Biochemist: This site on a ribosome-associated protein from the Terrabacteria group mixes acidic side chains, exposed backbone and hydrophobic patches. How can an antibody Fv cover the greasy parts while satisfying the polar groups beside them?

The target is: MKDVRIETEYIKLGQFLKWVGIADTGAESKELITESKVKVNGQVELRRGKKLRKGDIIELGGNKYRIVD

The starting Fv is: VH: EVQLVESGAEVKKPGSSVKVSCKASGGRFGFSGMSWVRQAPGQGLEWMGRIDVVLRIVRYAQKFQGRVTITADESTSTAYMELSSLRSEDTAVYYCARAVWLSLRTVKVYWGQGTTVTVSS VL: QSALTQPASVSGSLGQSVTISCTGTSSNIGRGDDVSWYQQHPGKAPNLMIYDTNRASGVSNRFSGSKSGNTASLTISGLQAEDEADYYCSSYTSSHLVVFGGGTKLTVL

The predicted pose of the binder on its target:
């Protein structure tokens, strides 16, 4: 589990993937999400605009990330 | 600050292979991916491929499919690009590159210093 | 050969504006995804100037990007001698790959 600090109230899932360096571009981020590569709180998430807040857990590639402030 | 340091220049014979390393340091979330771009003398930029270390996905440009292998070692934060069956046309500077998002809308791309590979007999 | 077409060269006078075009297809620029612009001075690594239509970190507001349909454009206003460089566009493709344009040499007169 890797803690990911944000300084805003939330971060959108598409921006999260870029923020942590998993995706280089918005296009890559979009395709990872639409190809069902990403789970949020245990559920596959297909929306780039899903707002992630403190305590949310993001899973991809067998790795887990937790949003912290 | 993010830094990408590549291995040194290489001189190779046709038909051999070269493996260029790119060690990443700095940044707030460690090592998660690397892109490779080359440029032959007097020529334009060519995208070779990218590894996504978290998803363990590697994508190659069609031109290099079958000759290029991109790998990474997370424990050393190092990416590798190996190009086999070298020809004189593979003489180029090989760059690693990484995008870093400094804010939700602001990005910077960091580049290695470039590795010159010369293929000659 | 480049999947993205750029003019081989453009020129402009100090203080003027120039626009560099980058034309692709529906499978790359026409997807509506991000297009990037890089500046490269001789002997140096490329430098990201524009990501999609936004300036990269530290880039002067004299640089702006736009796109419509299958074409992206980089506009440089108030040309300065230091703007003389090679410029490359890039785009993401429907095959999950990146392609570069062939490059444009900008000469400042």
């Amino acid at each position: 589990m890797k803690d990911v600090r944000i300084e805003t109230e939330y971060i959108k899932l598409g921006q999260f993937l870029k923020w942590v360096g998993i995706a280089d571009t918005g296009a890559e981020s979009k395709e990872l999400i639409t190809e069902s590569k990403v789970k949020v709180n245990g559920q596959v998430e297909l929306r780039r605009g899903k707002k992630l807040r403190k305590g949310d857990i993001i899973e991809l590639g067998g790795n887990k990330y937790r949003i912290v402030d | 600050e993010v830094q990408l340091v590549e291995s040194g220049a290489e001189v190779k014979k046709p038909g051999s292979s070269v493996k260029v390393s790119c060690k990443a340091s700095g940044g707030r979330f460690g090592f998660s991916g690397m892109s490779w771009v080359r440029q032959a003398p007097g020529q334009g930029l060519e995208w070779m491929g990218r590894i996504d270390v978290v998803l363990r996905i590697v994508r190659y440009a069609q031109k290099f499919q079958g000759r290029v292998t991109i790998t990474a070692d997370e424990s050393t934060s190092t990416a590798y690009m190996e190009l086999s069956s070298l020809r004189s046309e593979d003489t180029a500077v090989y760059y690693c590159a990484r995008a870093v998002w400094l804010s939700l809308r602001t990005v910077k791309v960091y580049w290695g210093q470039g590795t010159t590979v010369t293929v000659s007999s | 050969q480049s999947a993205l077409t750029q003019p081989a060269s453009v020129s402009g006078s100090l203080g003027q504006s120039v626009t560099i075009s980058c034309t692709g297809t529906s499978s790359n620029i026409g997807r509506g995804d991000d297009v990037s612009w890089y500046q490269q001075h001789p002997g140096k690594a490329p430098n990201l100037m524009i990501y999609d239509t936004n300036r990269a970190s530290g880039v002067s507001n004299r640089f702006s990007g736009s796109k419509s349909g299958n074409t992206a454009s980089l506009t440089i206003s108030g040309l300065q001698a230091e703007d003389e460089a090679d410029y490359y566009c890039s785009s993401y493709t429907s095959s999950h790959l990146v392609v570069f344009g062939g490059g444009t040499k900008l000469t400042v007169l």

Structural biologist: Every structure here is predicted, and every effect on binding is a computed judgment of the modelled interface, not a measurement. H: and L: mark the binder's heavy and light chains, each numbered sequentially, and residues without a prefix are the target's. Each variant is built on and compared with the best design so far, the reference.

Biochemist: The first variant combines H:F29Y and H:L55F. H:Phe29 rests against Val4, Trp19 and Val20, and H:Leu55 against Leu32 and Leu60. What happens?

Structural biologist: Predicted affinity increases, and this becomes the reference. H:Tyr29 keeps Val4 and Val20, while H:Phe55 adds Ile22, Lys37 and Gly61 to the leucine's contacts. Glu31 trades its salt bridge with L:Arg31 for one with H:Arg59. The larger ring at H:55 plausibly fills its patch better, though either substitution could be responsible.

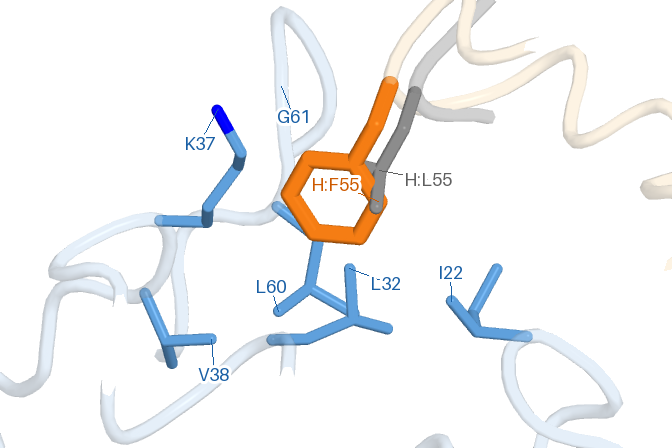
H:L55F is shown near Ile22, Leu32, Lys37 and Leu60, with the old side chain gray, the new one orange and target residues blue. The close-ups each come from a single predicted structure, whose polar contacts are dashed; some don't hold up in repeat predictions, and the text doesn't count them.

Biochemist: What about H:Y29S with H:R50K? The tyrosine covers the two valines. H:Arg50, in CDR-H2, lies against Asp24 and Glu28, forms salt bridges with both, and hydrogen-bonds to the Ile22 backbone.

Structural biologist: This is expected to be a weaker binder. H:Ser29 bonds to the Val20 backbone, and H:Lys50 keeps only the salt bridges. Both positions give up packing, which probably explains the loss.

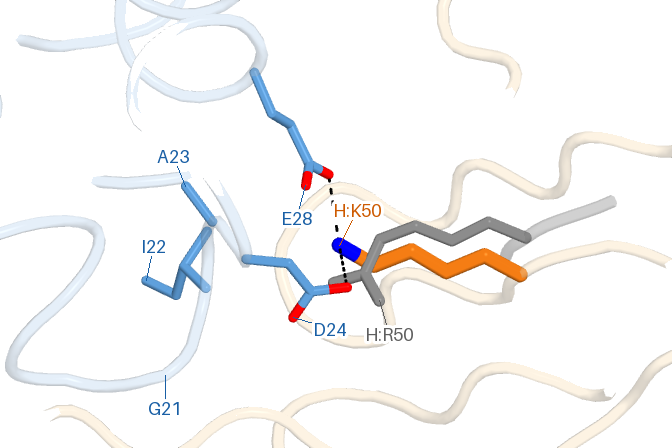
H:R50K is shown with Ile22, Asp24 and Glu28.

Biochemist: And H:I57V with H:S103D? H:Ile57 only grazes Leu32 and Lys37, as H:Ser103 does Trp19.

Structural biologist: The calculation disfavors the pair. H:Val57 still brushes Lys37, H:Asp103 brushes Trp19, and the H:Tyr29 backbone gains a hydrogen bond to Lys2. These contacts don't explain the decline.

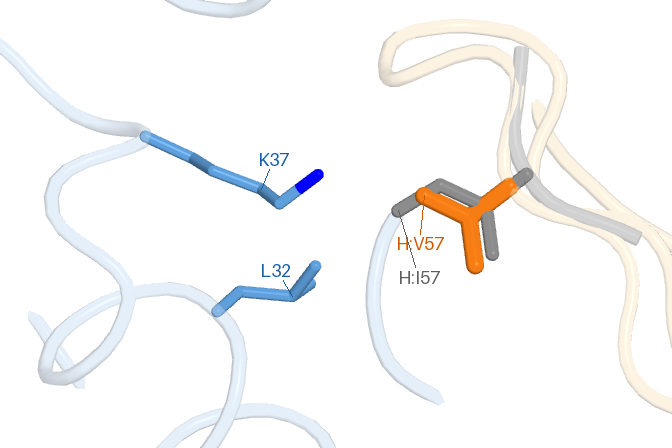
H:I57V is shown beside Leu32 and Lys37.

Biochemist: H:Arg59 forms a salt bridge with Glu31. How does H:R59V fare?

Structural biologist: Predicted binding is reduced. Valine makes no lasting contact, and although L:Arg31 picks up Glu31, H:Arg50 loses its hold on Ile22 and Asp24. H:Arg59 may therefore both pair with an acid and help position the other heavy-chain arginine.

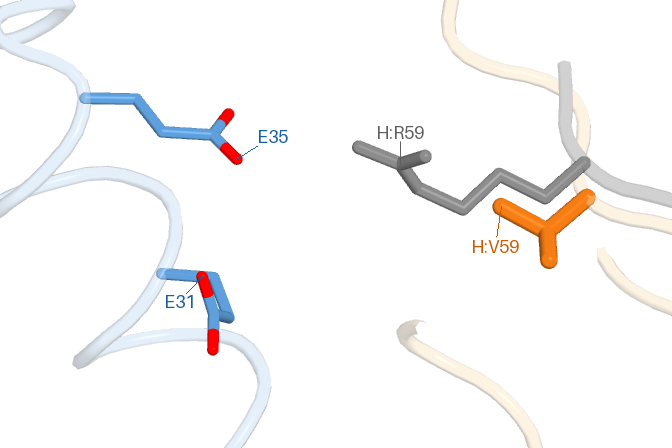
H:R59V is shown with Glu31 and Glu35.

Biochemist: In CDR-H3, H:Leu102 just skims Trp19. What does H:L102D do?

Structural biologist: Predicted binding is essentially unchanged, so the reference stays. Aspartate skims Trp19 too, suggesting a position peripheral enough to tolerate a charge.

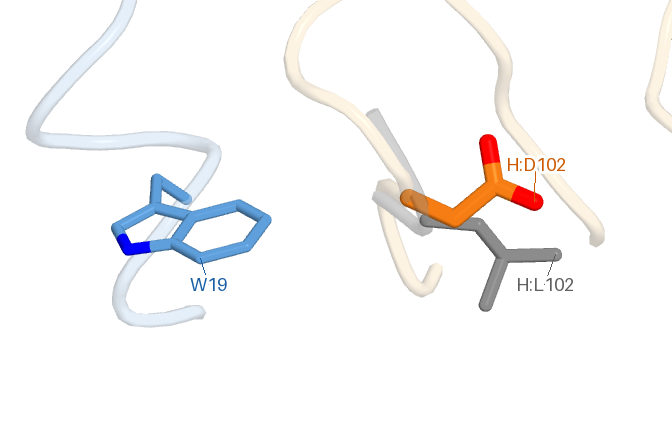
H:L102D is shown next to Trp19.

Biochemist: Next come H:R28T and H:Y29N, in CDR-H1. H:Arg28 lies on Trp19 and bonds to its backbone, while H:Tyr29 sits on Val4 and Val20.

Structural biologist: Predicted affinity decreases sharply. The complex has no reliably predicted arrangement, so I can't describe new contacts. Two short polar side chains may be unable to cover this hydrophobic patch.

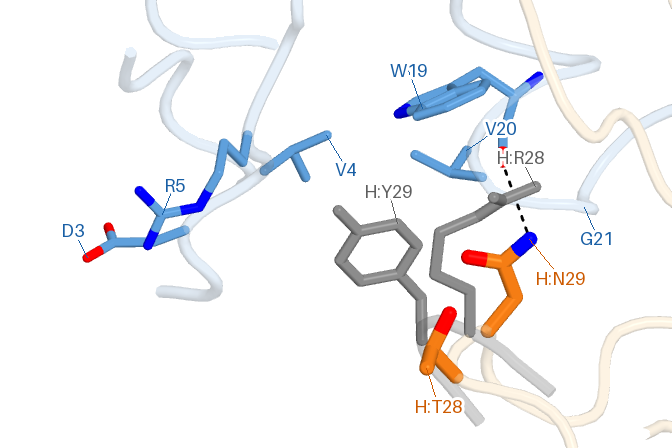
H:R28T and H:Y29N are shown near Val4, Trp19 and Val20.

Biochemist: Suppose only the arginine on Trp19 changes, with H:R28I?

Structural biologist: That variant is inferior by the score. Isoleucine finds no stable contact, and L:Tyr92 loses a hydrogen bond to Glu31. An isoleucine side chain cannot replace arginine's bond to the Trp19 backbone, which may be part of the cost.

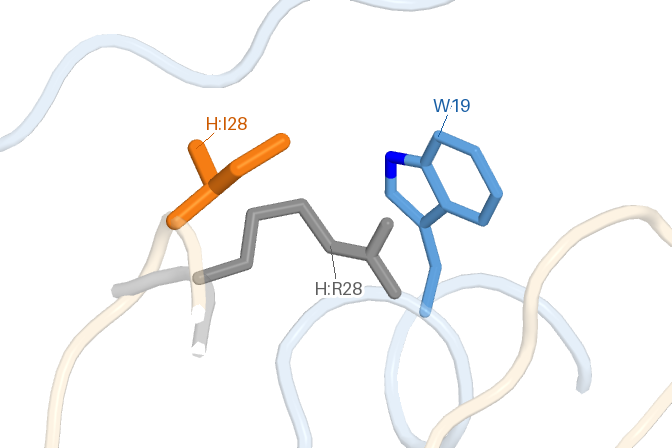
H:R28I is shown beside Trp19.

Biochemist: What of H:S32N with H:S103T? H:Ser32 hydrogen-bonds to the Gly21 backbone, and H:Ser103 hardly reaches Trp19.

Structural biologist: Predicted binding is improved, and both substitutions enter the reference. H:Asn32 bonds to the Val20 backbone and nestles against Gly21 and Ile22, while H:Thr103 stays marginal. H:Leu104 exchanges Gln15 for Trp19, and H:Arg28 loses its backbone bond. Asparagine's longer reach may let it bond and pack at once, but this pair alone cannot assign credit.

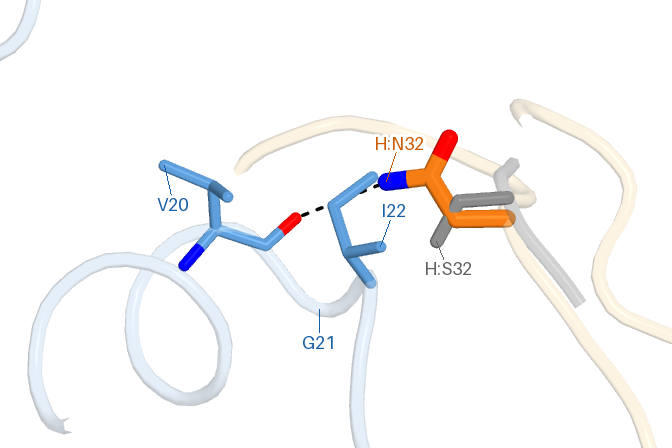
H:S32N is shown with Val20, Gly21 and Ile22.

Biochemist: Now take H:Y29F with L:R31S. The tyrosine still contacts both valines, and L:Arg31 sits near the like-charged Lys30.

Structural biologist: Predicted affinity decreases. H:Phe29 holds Val20 but loses Val4, and L:Ser31 has no consistent partner. Removing a repulsion ought to help, so the lost packing is a reasonable suspect, though the two effects aren't separated.

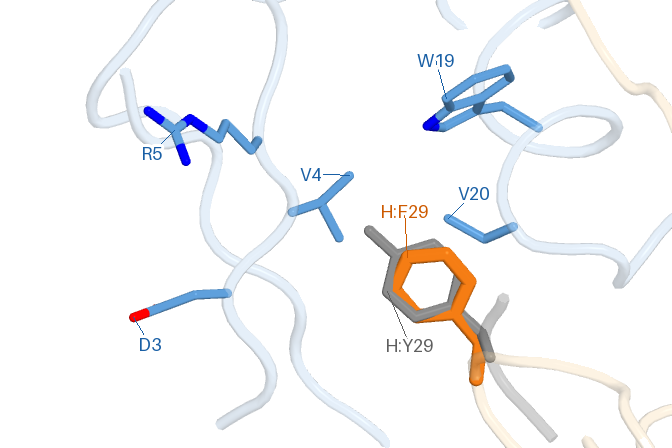
H:Y29F is shown near Val4, Trp19 and Val20.

Biochemist: How about H:R28E with H:N32I? The arginine leans on Trp19, and the asparagine engages the stretch from Val20 to Ile22.

Structural biologist: The calculation strongly disfavors this one. H:Glu28 makes no steady contact, and H:Ile32 keeps Gly21 and Ile22 but cannot bond to Val20. A salt bridge from H:Arg59 to Glu35 also goes. Covering backbone without a polar partner could be costly, as could adding negative charge near a partly acidic site.

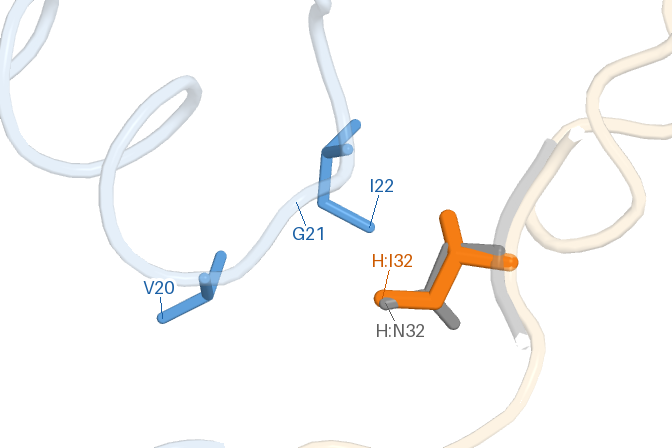
H:N32I is shown against Val20, Gly21 and Ile22.

Biochemist: H:Arg50 pairs with Asp24 and Glu28 and bonds to the Ile22 backbone. What follows from H:R50F?

Structural biologist: It is expected to be a much weaker binder, and no trustworthy binding geometry emerges. Presumably a nonpolar ring cannot compensate two carboxylates for the water they lose at the interface.

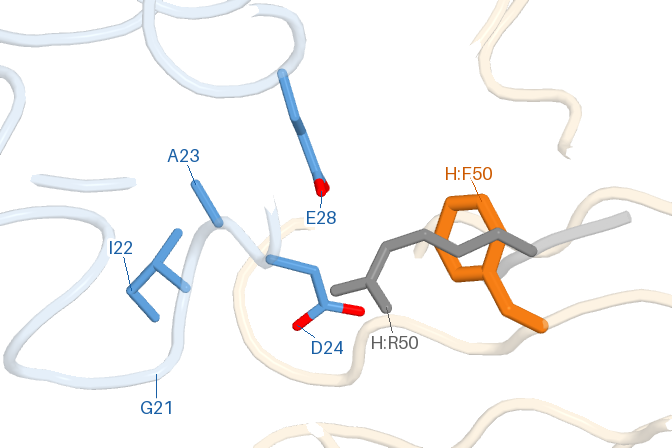
H:R50F is shown near Ile22, Asp24 and Glu28.

Biochemist: Nearby, H:Asp52 lightly touches Ile22 and Leu32, and in the starting model it lies close to Glu28. What does H:D52N give?

Structural biologist: It is superior by the score and becomes the reference. H:Asn52 hydrogen-bonds to Glu28 and the Ile22 backbone, although H:Arg59 loses its bridge to Glu35. The amide is about the same size as the carboxylate, so the gain likely comes from replacing a repelling charge with a hydrogen-bond donor.

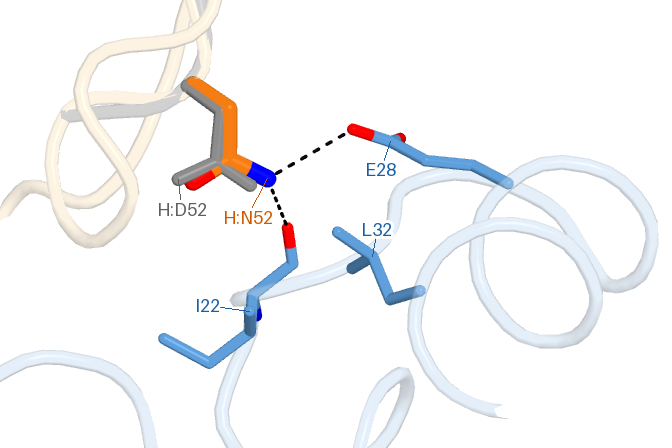
H:D52N is shown with Ile22, Glu28 and Leu32.

Biochemist: H:Trp101 lies along Lys18 and bonds to the Asp24 backbone. And with H:W101Y?

Structural biologist: Predicted affinity stays about level, and tryptophan is retained. Tyrosine preserves both interactions and also rests on Asp24. Either aromatic ring with a donor group seems to serve.

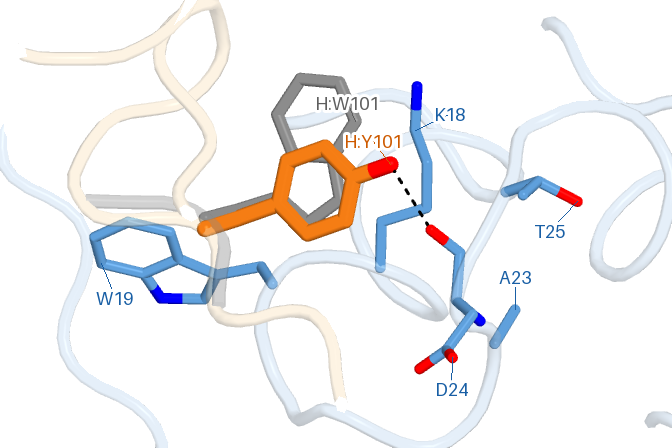
H:W101Y is shown near Lys18, Trp19 and Asp24.

Biochemist: In this reference, H:Arg50 contacts Asp24 and Glu28 through both packing and salt bridges. What about H:R50H?

Structural biologist: Predicted binding is reduced. Histidine offers only a hydrogen bond to Glu28, while H:Tyr29 slips off Val4 and H:Val54 off Leu60. Being shorter and mostly neutral, it probably cannot serve both acids.

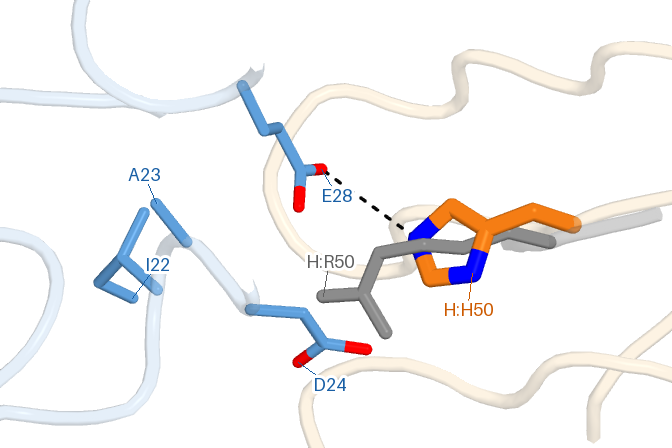
H:R50H is shown beside Asp24 and Glu28.

Biochemist: H:Arg28 now simply rests on Trp19. How does H:R28Y compare?

Structural biologist: The two are about equal by the score, so arginine stays. Tyrosine has no persistent contact, but H:Trp101 now reaches Trp19. That may compensate. Also, unlike the earlier isoleucine, tyrosine replaces an arginine that no longer has a backbone bond to lose.

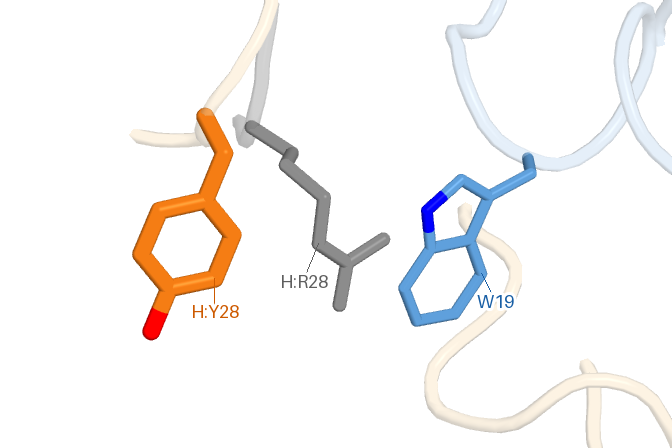
H:R28Y is shown next to Trp19.

Biochemist: H:Thr103 makes only glancing contact with Trp19. What happens on reverting it with H:T103S?

Structural biologist: Predicted binding is practically unchanged, and the reference keeps threonine. Serine is just as marginal. This suggests that H:S32N supplies the gain in the earlier pair.

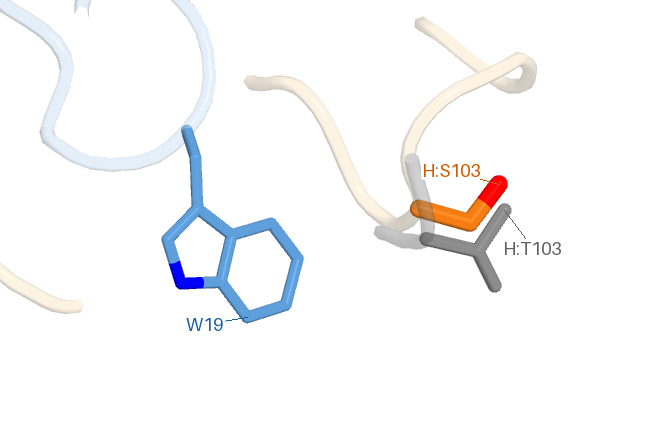
H:T103S is shown with Trp19.

Biochemist: Consider H:R50K with L:D34L. The arginine spans Asp24 and Glu28, and L:Asp34, in CDR-L1, hydrogen-bonds to the backbone of Gly26 and Ala27.

Structural biologist: This variant is disfavored by the calculation. Lysine again keeps the salt bridges without the packing. L:Leu34 touches Thr25 but forfeits the backbone bonds, L:Asp33 loses its bridge to Lys30, and L:Tyr51 shifts its bond from Gly26 to Asp24. Either the slimmer cation or the disturbed light-chain network could be to blame.

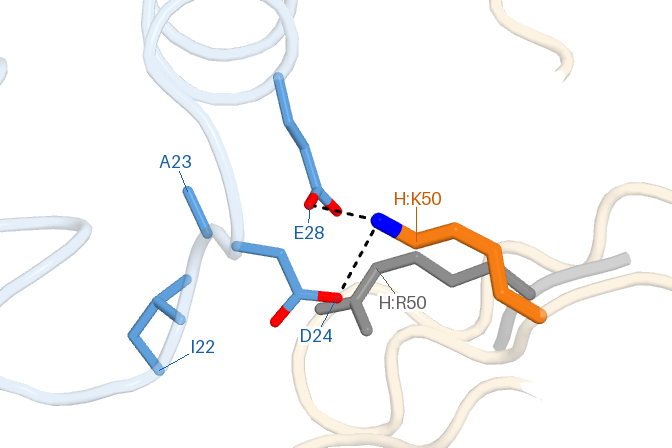
H:R50K is shown near Ile22, Ala23, Asp24 and Glu28.

Biochemist: Which design comes out best overall?

Structural biologist: The one carrying H:F29Y, H:S32N, H:D52N, H:L55F and H:S103T, with the light chain unaltered. It is expected to be a much stronger binder than the start, and its interface is predicted with confidence.

Its sequence is: VH: EVQLVESGAEVKKPGSSVKVSCKASGGRYGFNGMSWVRQAPGQGLEWMGRINVVFRIVRYAQKFQGRVTITADESTSTAYMELSSLRSEDTAVYYCARAVWLTLRTVKVYWGQGTTVTVSS VL: QSALTQPASVSGSLGQSVTISCTGTSSNIGRGDDVSWYQQHPGKAPNLMIYDTNRASGVSNRFSGSKSGNTASLTISGLQAEDEADYYCSSYTSSHLVVFGGGTKLTVL

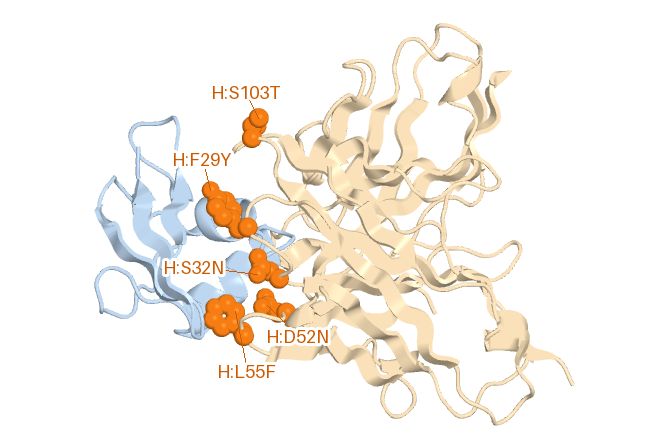
The whole final complex is shown with the target pale blue, the binder pale orange and side chains that differ from the start as orange spheres.

Biochemist: So what does this target want from a binder?

Structural biologist: The predictions favor long cations facing its acids: arginine at H:50 for Asp24 and Glu28, and at H:59 for Glu31. They favor neutral amides along its exposed backbone, with asparagine at H:52 for Ile22 and Glu28, and probably at H:32 for Val20. Aromatic rings appear to suit the hydrophobic patches, tyrosine at H:29 over Val4 and Val20 and phenylalanine at H:55 among Ile22, Leu32 and Leu60, though neither is varied alone. At H:101, tryptophan and tyrosine do about equally well, and H:102 and H:103 show some latitude.

The predictions argue against an acid at H:52, phenylalanine or histidine at H:50, valine at H:59 and isoleucine at H:28. Less directly, the paired substitutions caution against shrinking H:29, and against putting hydrophobic side chains at H:32 or L:34, where polar groups satisfy the target's backbone.